Biochemist: The target is the middle component of a three-component ABC system from Acinetobacter: MNIWLNRPIEVRNLLNPAFCALNIYHAIKEYERVSGKGMPFSISLLVLPLCLHEPTSSYLLSKNRTFFLKNITNNPLIIAGLNKRVNDFNLFTIESISFLLHVNAIFIDDKGMLNTNKIKLKKLNIIGKSSQEKLKVATYLGKQLAKINDRSTIYMSLGIKP

The starting design is a 76-residue minibinder: SEEEARKSAKKLKKKIKKVLKKASSGDEAKRAAFIAIIQLLVNFVRTFFLYDEIIGKILKELAKSKFFKEAFKARQ

Structure prediction before any mutation:
């Protein structure tokens, strides 16, 4: 069983498929806005393990950051165990993408990239400050990853494989 | 290599079709099929995550599947 499924109810509510999908949706939307292109699937795998990890989320919210990848790799609270978190979240990412495709919130273009349709997603019943902050981080990740716009560079810089 | 990814993707598609055929009855079977399909995708991604076009085509095909849509709802 994925260790995330054994966490307290508050953490399990954050792993709710609809909320996970919402974070990924906003990351894709921002990626499109900044890069002018759809988000590669490989980049989508990074959204949840970063934005739903409390130390990472808090760090990214609290500081205006240049050198995005350097700031992540230089922070032991973020980089320690990141590869395991990415692996553990692959299930939730793929489920979230399946949900977004099912509700036609996203589509996949001819190059296999993830693009948003301009439709409203229903808000989650969990609208706490912590959930709103994670959505802000997901959007920020979409922006920063789009600025790099190179999945190989991102993965090599982080030293991870899903 | 891309050749390895395409070969493995063909095997993945066959496995997904087999899982979908077995899940013809009941909500429990549909939930199991959904979980199995997601796990098959996770396994593929562990090796071939950078082959976005191949993965995208698989996901695009799955999104059109009436049974996959029903299995997804049962998973919820």
């Amino acid at each position: 069983m994925n260790i995330w499924l054994n966490r307290p109810i508050e953490v399990r509510n954050l792993l709710n498929p609809a909320f996970c999908a919402l974070n990924i949706y906003h990351a894709i939307k921002e990626y499109e806005r900044v890069s002018g292109k759809g988000m590669p699937f490989s980049i989508s795998l990074l959204v949840l393990p970063l934005c739903l990890h409390e130390p990472t989320s808090s760090y990214l919210l609290s500081k205006n950051r240049t050198f995005f990848l350097k700031n992540i790799t230089n922070n032991p609270l973020i980089i320690a165990g990141l590869n395991k978190r990415v692996n553990d979240f692959n299930l939730f990412t793929i489920e979230s993408i399946s949900f977004l495709l099912h509700v036609n919130a996203i589509f996949i273009d001819d190059k296999g990239m993830l693009n948003t349709n301009k439709i409203k997603l229903k808000k989650l019943n969990i609208i706490g400050k912590s959930s709103q902050e994670k959505l802000k981080v997901a959007t920020y990740l979409g922006k920063q990853l789009a600025k790099i716009n190179d999945r190989s560079t991102i993965y090599m810089s982080l030293g991870i494989k899903p | 290599s891309e050749e390895e990814a395409r070969k493995s993707a063909k095997k993945l598609k066959k496995k997904i079709k087999k899982v979908l055929k077995k899940a013809s009855s009941g909500d429990e079977a549909k939930r199991a099929a959904f979980i199995a399909i997601i796990q098959l995708l996770v396994n593929f991604v562990r090796t071939f995550f950078l082959y976005d076009e191949i993965i995208g085509k698989i996901l695009k095909e799955l999104a059109k599947s009436k049974f996959f849509k029903e299995a997804f709802k049962a998973r919820q």

Where does it sit?

Structural biologist: All structures and binding outcomes here are computed, not measured. The binder's second helix lies across target L91 and I94, and the following loop reaches target R151, Y155 and P162. Its third helix covers target F41, S42 and I108, and its fourth meets target S98, F99 and H102.

Biochemist: What do L41->E and A63->L do in the first round?

Structural biologist: Predicted affinity is lower. In helix 2, glutamate nearly loses leucine's contact with target I94, plausibly because a charge suits that greasy surface poorly. In helix 3, L63 reaches beyond target L101 to F41, I94 and S98, and the binder shifts. Either change could be responsible.

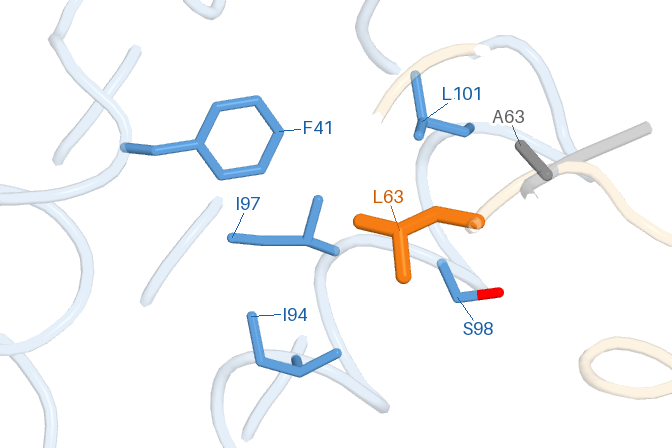
A63->L near target F41, I94, S98 and L101, with the old side chain gray, the new orange and target residues blue. In every panel, a dashed line is a polar contact in that particular model; the description keeps to bonds found in a majority of the models.

Biochemist: And D52->Y with F72->N?

Structural biologist: Computed binding goes down sharply. In the parent, helix 3's D52 hydrogen-bonds to the backbone of target F41 and S42 and forms a salt bridge with R151, while helix 4's F72 rests against target F99 and H102. The variant cannot be placed reliably, so blaming the lost charge or lost ring is only inference.

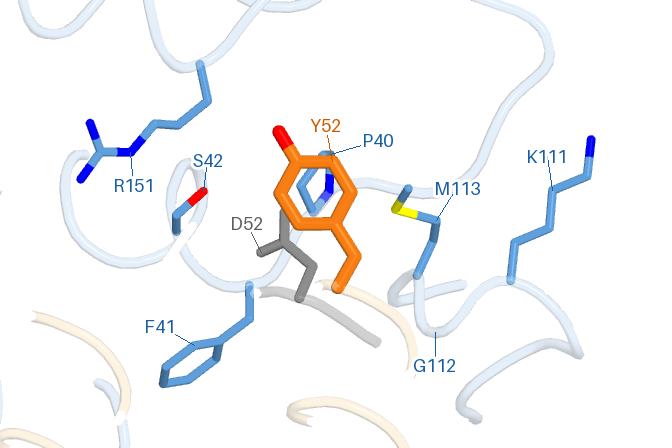
D52->Y beside target F41, S42 and R151.

Biochemist: What about D52->M, E53->Q and F72->Y?

Structural biologist: Predicted affinity is again far lower, with no dependable placement. Position 72 stays aromatic, but the acids facing target R151 and K111 both become neutral, which may remove useful attraction.

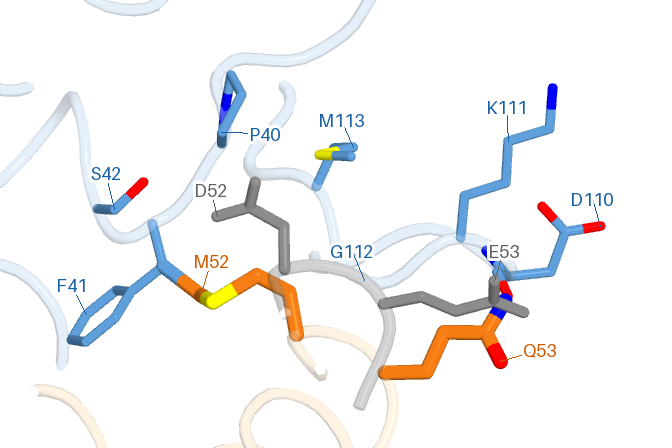
D52->M and E53->Q near target F41, S42 and K111.

Biochemist: How do V45->S, K69->R and R75->Q fare?

Structural biologist: They are expected to hurt badly. Helix 2's V45 nestles among target F41, L45 and I94, whereas the small, polar serine keeps only F41. In helix 4, R69 still meets target H102, but Q75 gives up the salt bridge to target E95. Both losses may matter.

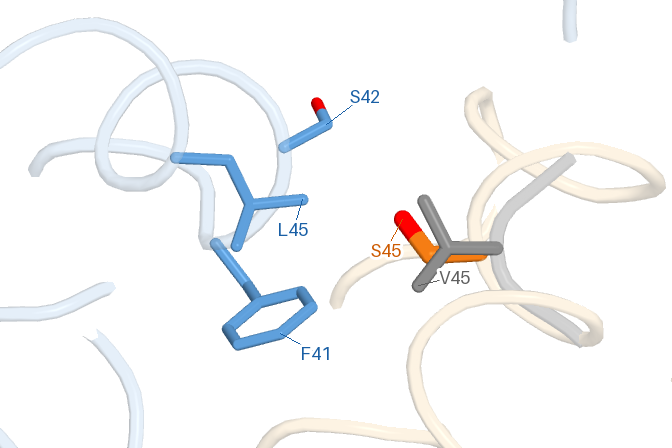
V45->S beside target F41, S42 and L45.

Biochemist: What happens with I38->L and L50->M?

Structural biologist: Predicted affinity is higher, and this becomes the parent. In helix 2, L38 keeps target L91 and I94 and adds E95. In the loop, M50 retains the backbone hydrogen bond to target R151 and extends to Y155. Both remain hydrophobic, and their new shapes may fit more snugly, though their contributions cannot be separated.

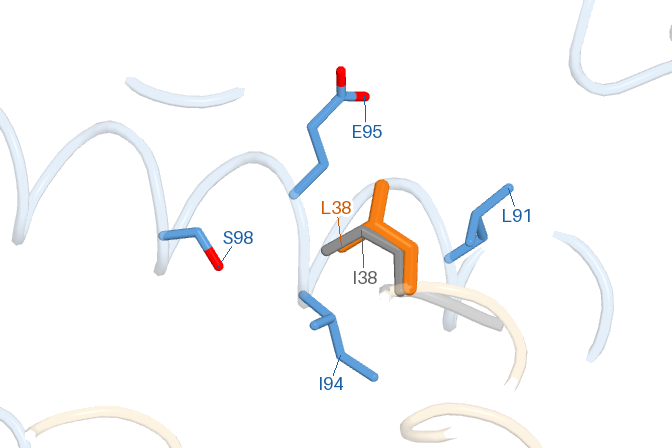
I38->L among target L91, I94, E95 and S98.

Biochemist: From that parent, what of F49->W, M50->I and L59->R?

Structural biologist: Computed binding goes down steeply, and the binder sits differently. The bulky W49 trades target P162 for S152 and M156, while I50 loses the hydrogen bond to target R151. In helix 3, position 59 leaves the hydrophobic target F41 and I108 for the acidic D109 and D110, apparently a poor exchange.

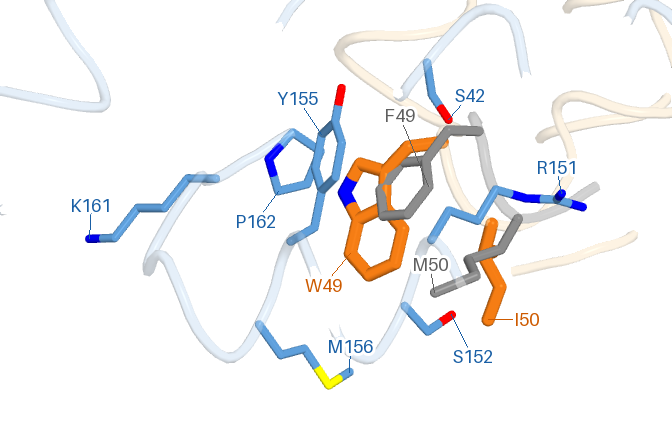
F49->W and M50->I near target R151, Y155, M156 and P162.

Biochemist: And F34->Y, D52->M and K60->M?

Structural biologist: These are expected to reduce affinity greatly. Y34 gains a hydrogen bond to target E95, but M60 loses the parent's salt bridge to target D110. M52 still touches target F41 and S42, without aspartate's hydrogen bonds or its pairing with R151. Merely filling that space seems insufficient.

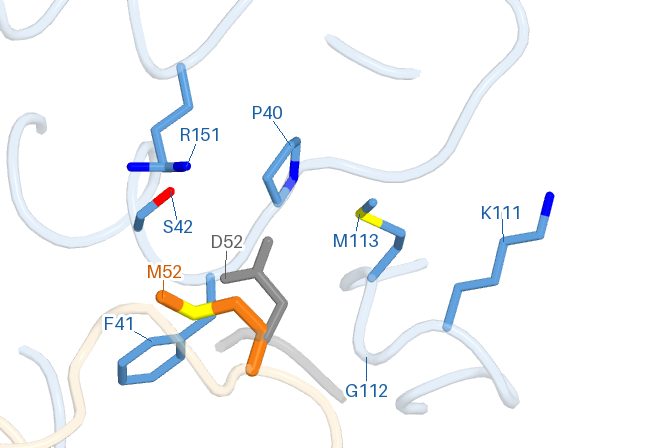
D52->M beside target F41, S42 and R151.

Biochemist: What does a round with R46->M and E53->W give?

Structural biologist: Much lower predicted affinity. Position 46, in helix 2, only grazes the target before and after. Tryptophan largely loses glutamate's contact with target K111, and binder M50 no longer lies against target R151 and Y155. An acid may suit the neighboring lysine better than a large ring does.

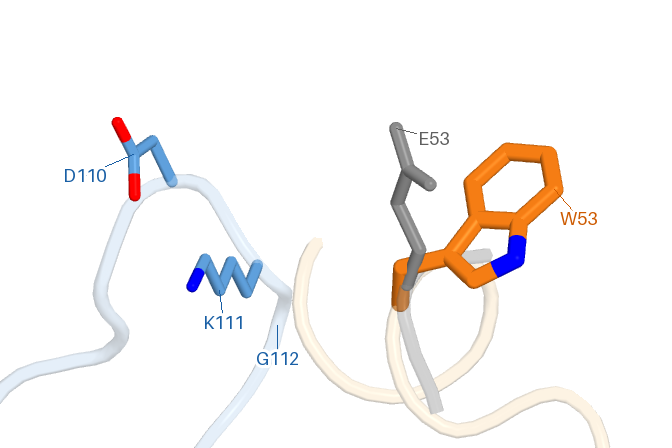
E53->W near target D110, K111 and G112.

Biochemist: How about R31->H, I35->L and L38->Y?

Structural biologist: Computed binding is essentially unchanged, so the parent stays. Positions 31 and 35 make no consistent target contact either way. Y38 keeps leucine's partners and hydrogen-bonds to target S98, but binder F68 loses that same serine, perhaps cancelling the gain.

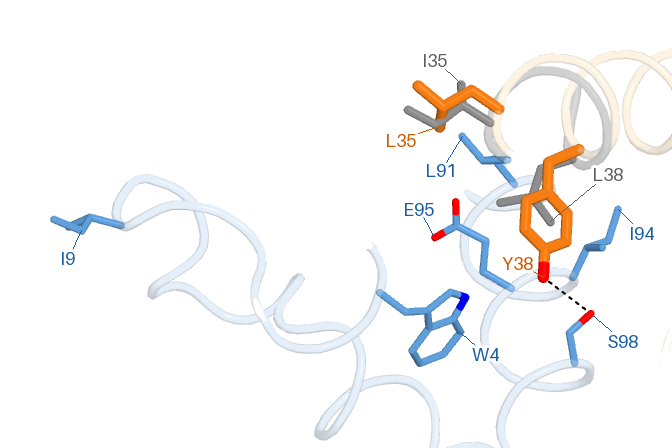
L38->Y and I35->L with target L91, I94, E95 and S98.

Biochemist: And V42->Y, R46->M and F49->Y?

Structural biologist: They are expected to hurt. Y42 keeps target N90 and L91, M46 reaches target N87, and Y49 adds a hydrogen bond to the backbone of target K161. However, binder L38 loses target L91 and I94, so the added bulk may disturb helix 2.

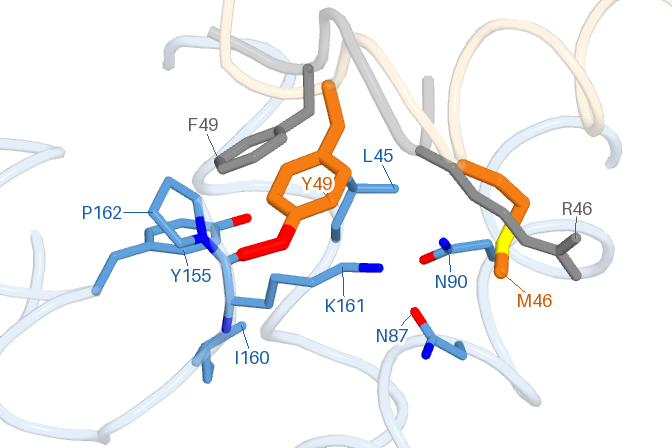
F49->Y and R46->M near target N87, Y155, K161 and P162.

Biochemist: What follows from Q39->F, D52->N and F72->Q?

Structural biologist: Predicted affinity is far lower. F39 finds no steady partner, and Q72 retains little of the ring's contact with target S98, F99 and H102. N52, aspartate-sized but neutral, keeps only target P40. That suggests the charge matters, although this round does not isolate it.

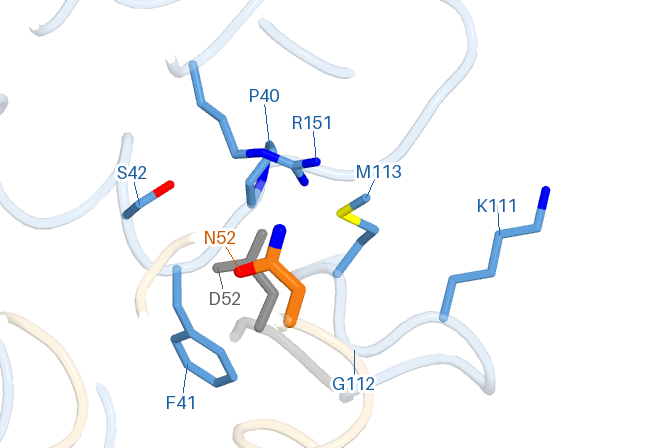
D52->N beside target P40, F41, S42 and R151.

Biochemist: What about L41->F, R46->Y and F72->V?

Structural biologist: Computed binding goes down. Binder position 41 still meets target I94, and Y46 gains target N87. V72 holds target H102 but loses S98 and F99, probably being too short to span that patch.

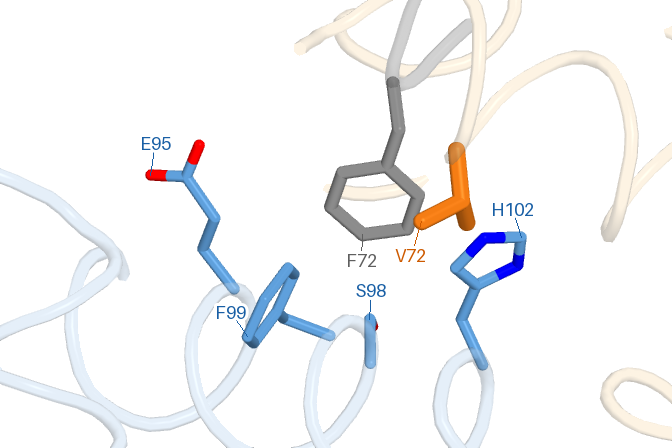
F72->V facing target S98, F99 and H102.

Biochemist: And L41->A with E53->H?

Structural biologist: The pair is expected to reduce affinity severely. Alanine loses leucine's contact with target I94, and histidine only brushes target K111. The binder shifts, and its L38 leaves target L91 and E95. Lost hydrophobic bulk and lost charge are both plausible causes.

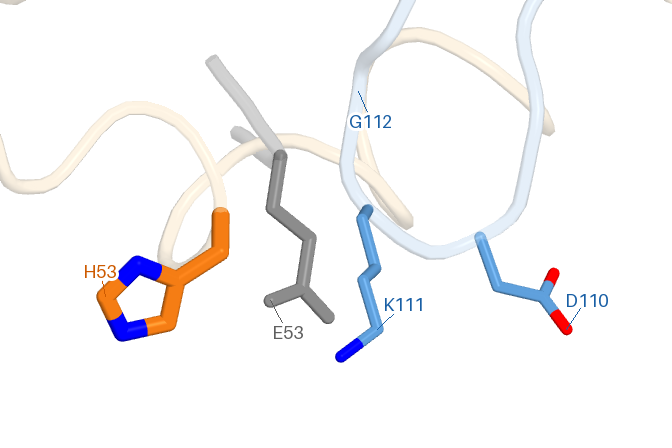
E53->H near target D110, K111 and G112.

Biochemist: How do V42->A, R46->E and F49->P turn out?

Structural biologist: They are expected to enhance affinity, and this becomes the parent. Though smaller, A42 keeps target N90 and L91, and P49 keeps target Y155 and P162. E46 meets target N87, whereas arginine only skimmed P162. Binder V45 gains target I94, and binder M50 gains target S152 and P162. Less bulk and a stiffer loop may let these neighbors settle closer.

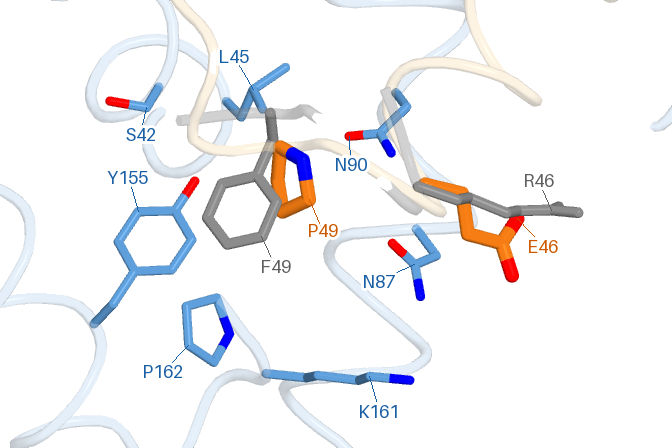
F49->P and R46->E near target N87, Y155 and P162.

Biochemist: From there, what do E46->P and E53->L do?

Structural biologist: Computed binding goes down a long way. P46 swaps target N87 for a backbone hydrogen bond to R151, and L53 loses target K111. The binder shifts, its L41 and A42 parting from target I94 and L91 respectively. Proline may distort a helix even though the nearby loop accommodates one.

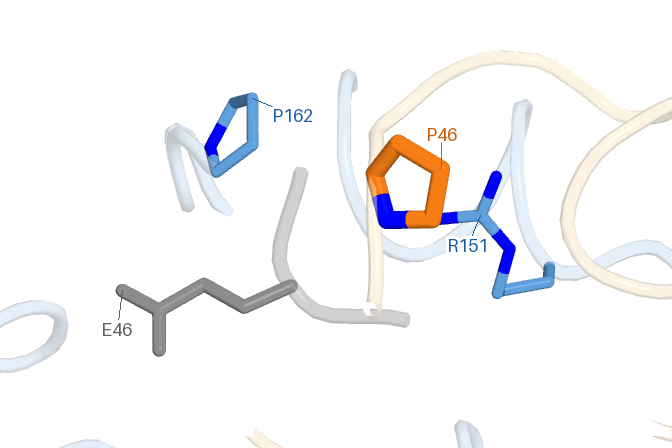
E46->P with target R151 and P162.

Biochemist: And L38->V with D52->E?

Structural biologist: Predicted affinity is lower. The shorter V38 keeps target I94 but loses E95. E52 still hydrogen-bonds to target S42 and pairs with R151, yet the binder shifts, and its A42 leaves target N90 and L91. The longer acid may preserve those bonds at the cost of fit elsewhere.

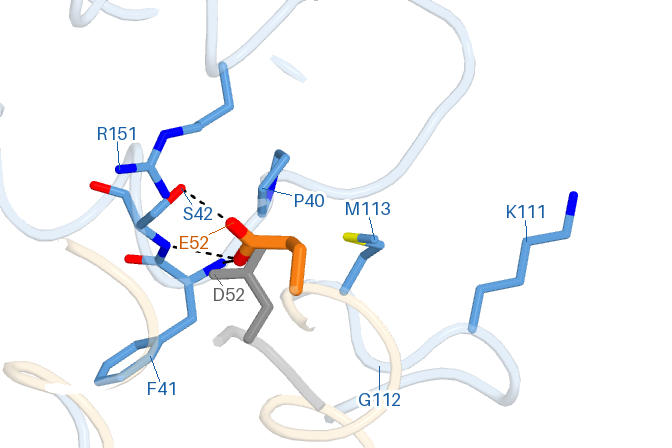
D52->E beside target F41, S42 and R151.

Biochemist: Which design comes out best?

Structural biologist: The one carrying I38->L, V42->A, R46->E, F49->P and L50->M, with higher predicted affinity than the start: SEEEARKSAKKLKKKIKKVLKKASSGDEAKRAAFIAILQLLANFVETFPMYDEIIGKILKELAKSKFFKEAFKARQ

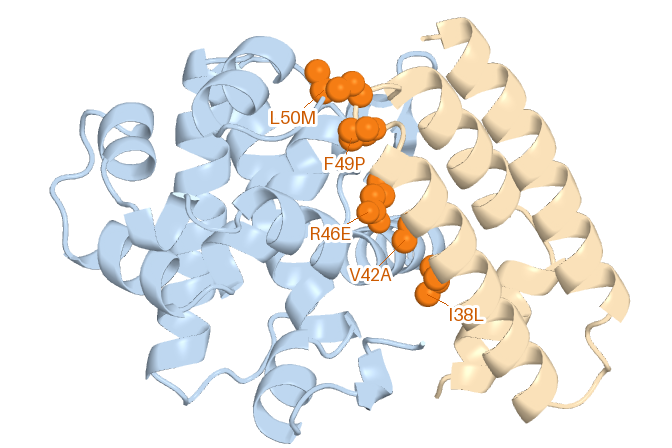
The final complex, with the target pale blue, the binder pale orange and side chains that differ from the start as orange spheres.

Biochemist: So what does this target want from a binder?

Structural biologist: Changes come in groups, so single-position preferences are inferred. The predictions favor aspartate at binder position 52, bonding to target S42 and R151, and glutamate at 53 beside target K111. Every round replacing either lowers predicted affinity.

They also favor hydrophobic binder residues L38, L41, V45 and L59 over the target's F41 and I94 surface, M50 against target Y155, and F72 across target F99 and H102. Binder K60 and R75 supply salt bridges to target D110 and E95. Compact residues at binder 42 and 49 do well together with E46. The predictions argue against polar groups on the hydrophobic face, extra bulk at 49, shrinking 41 or 72, and proline at 46.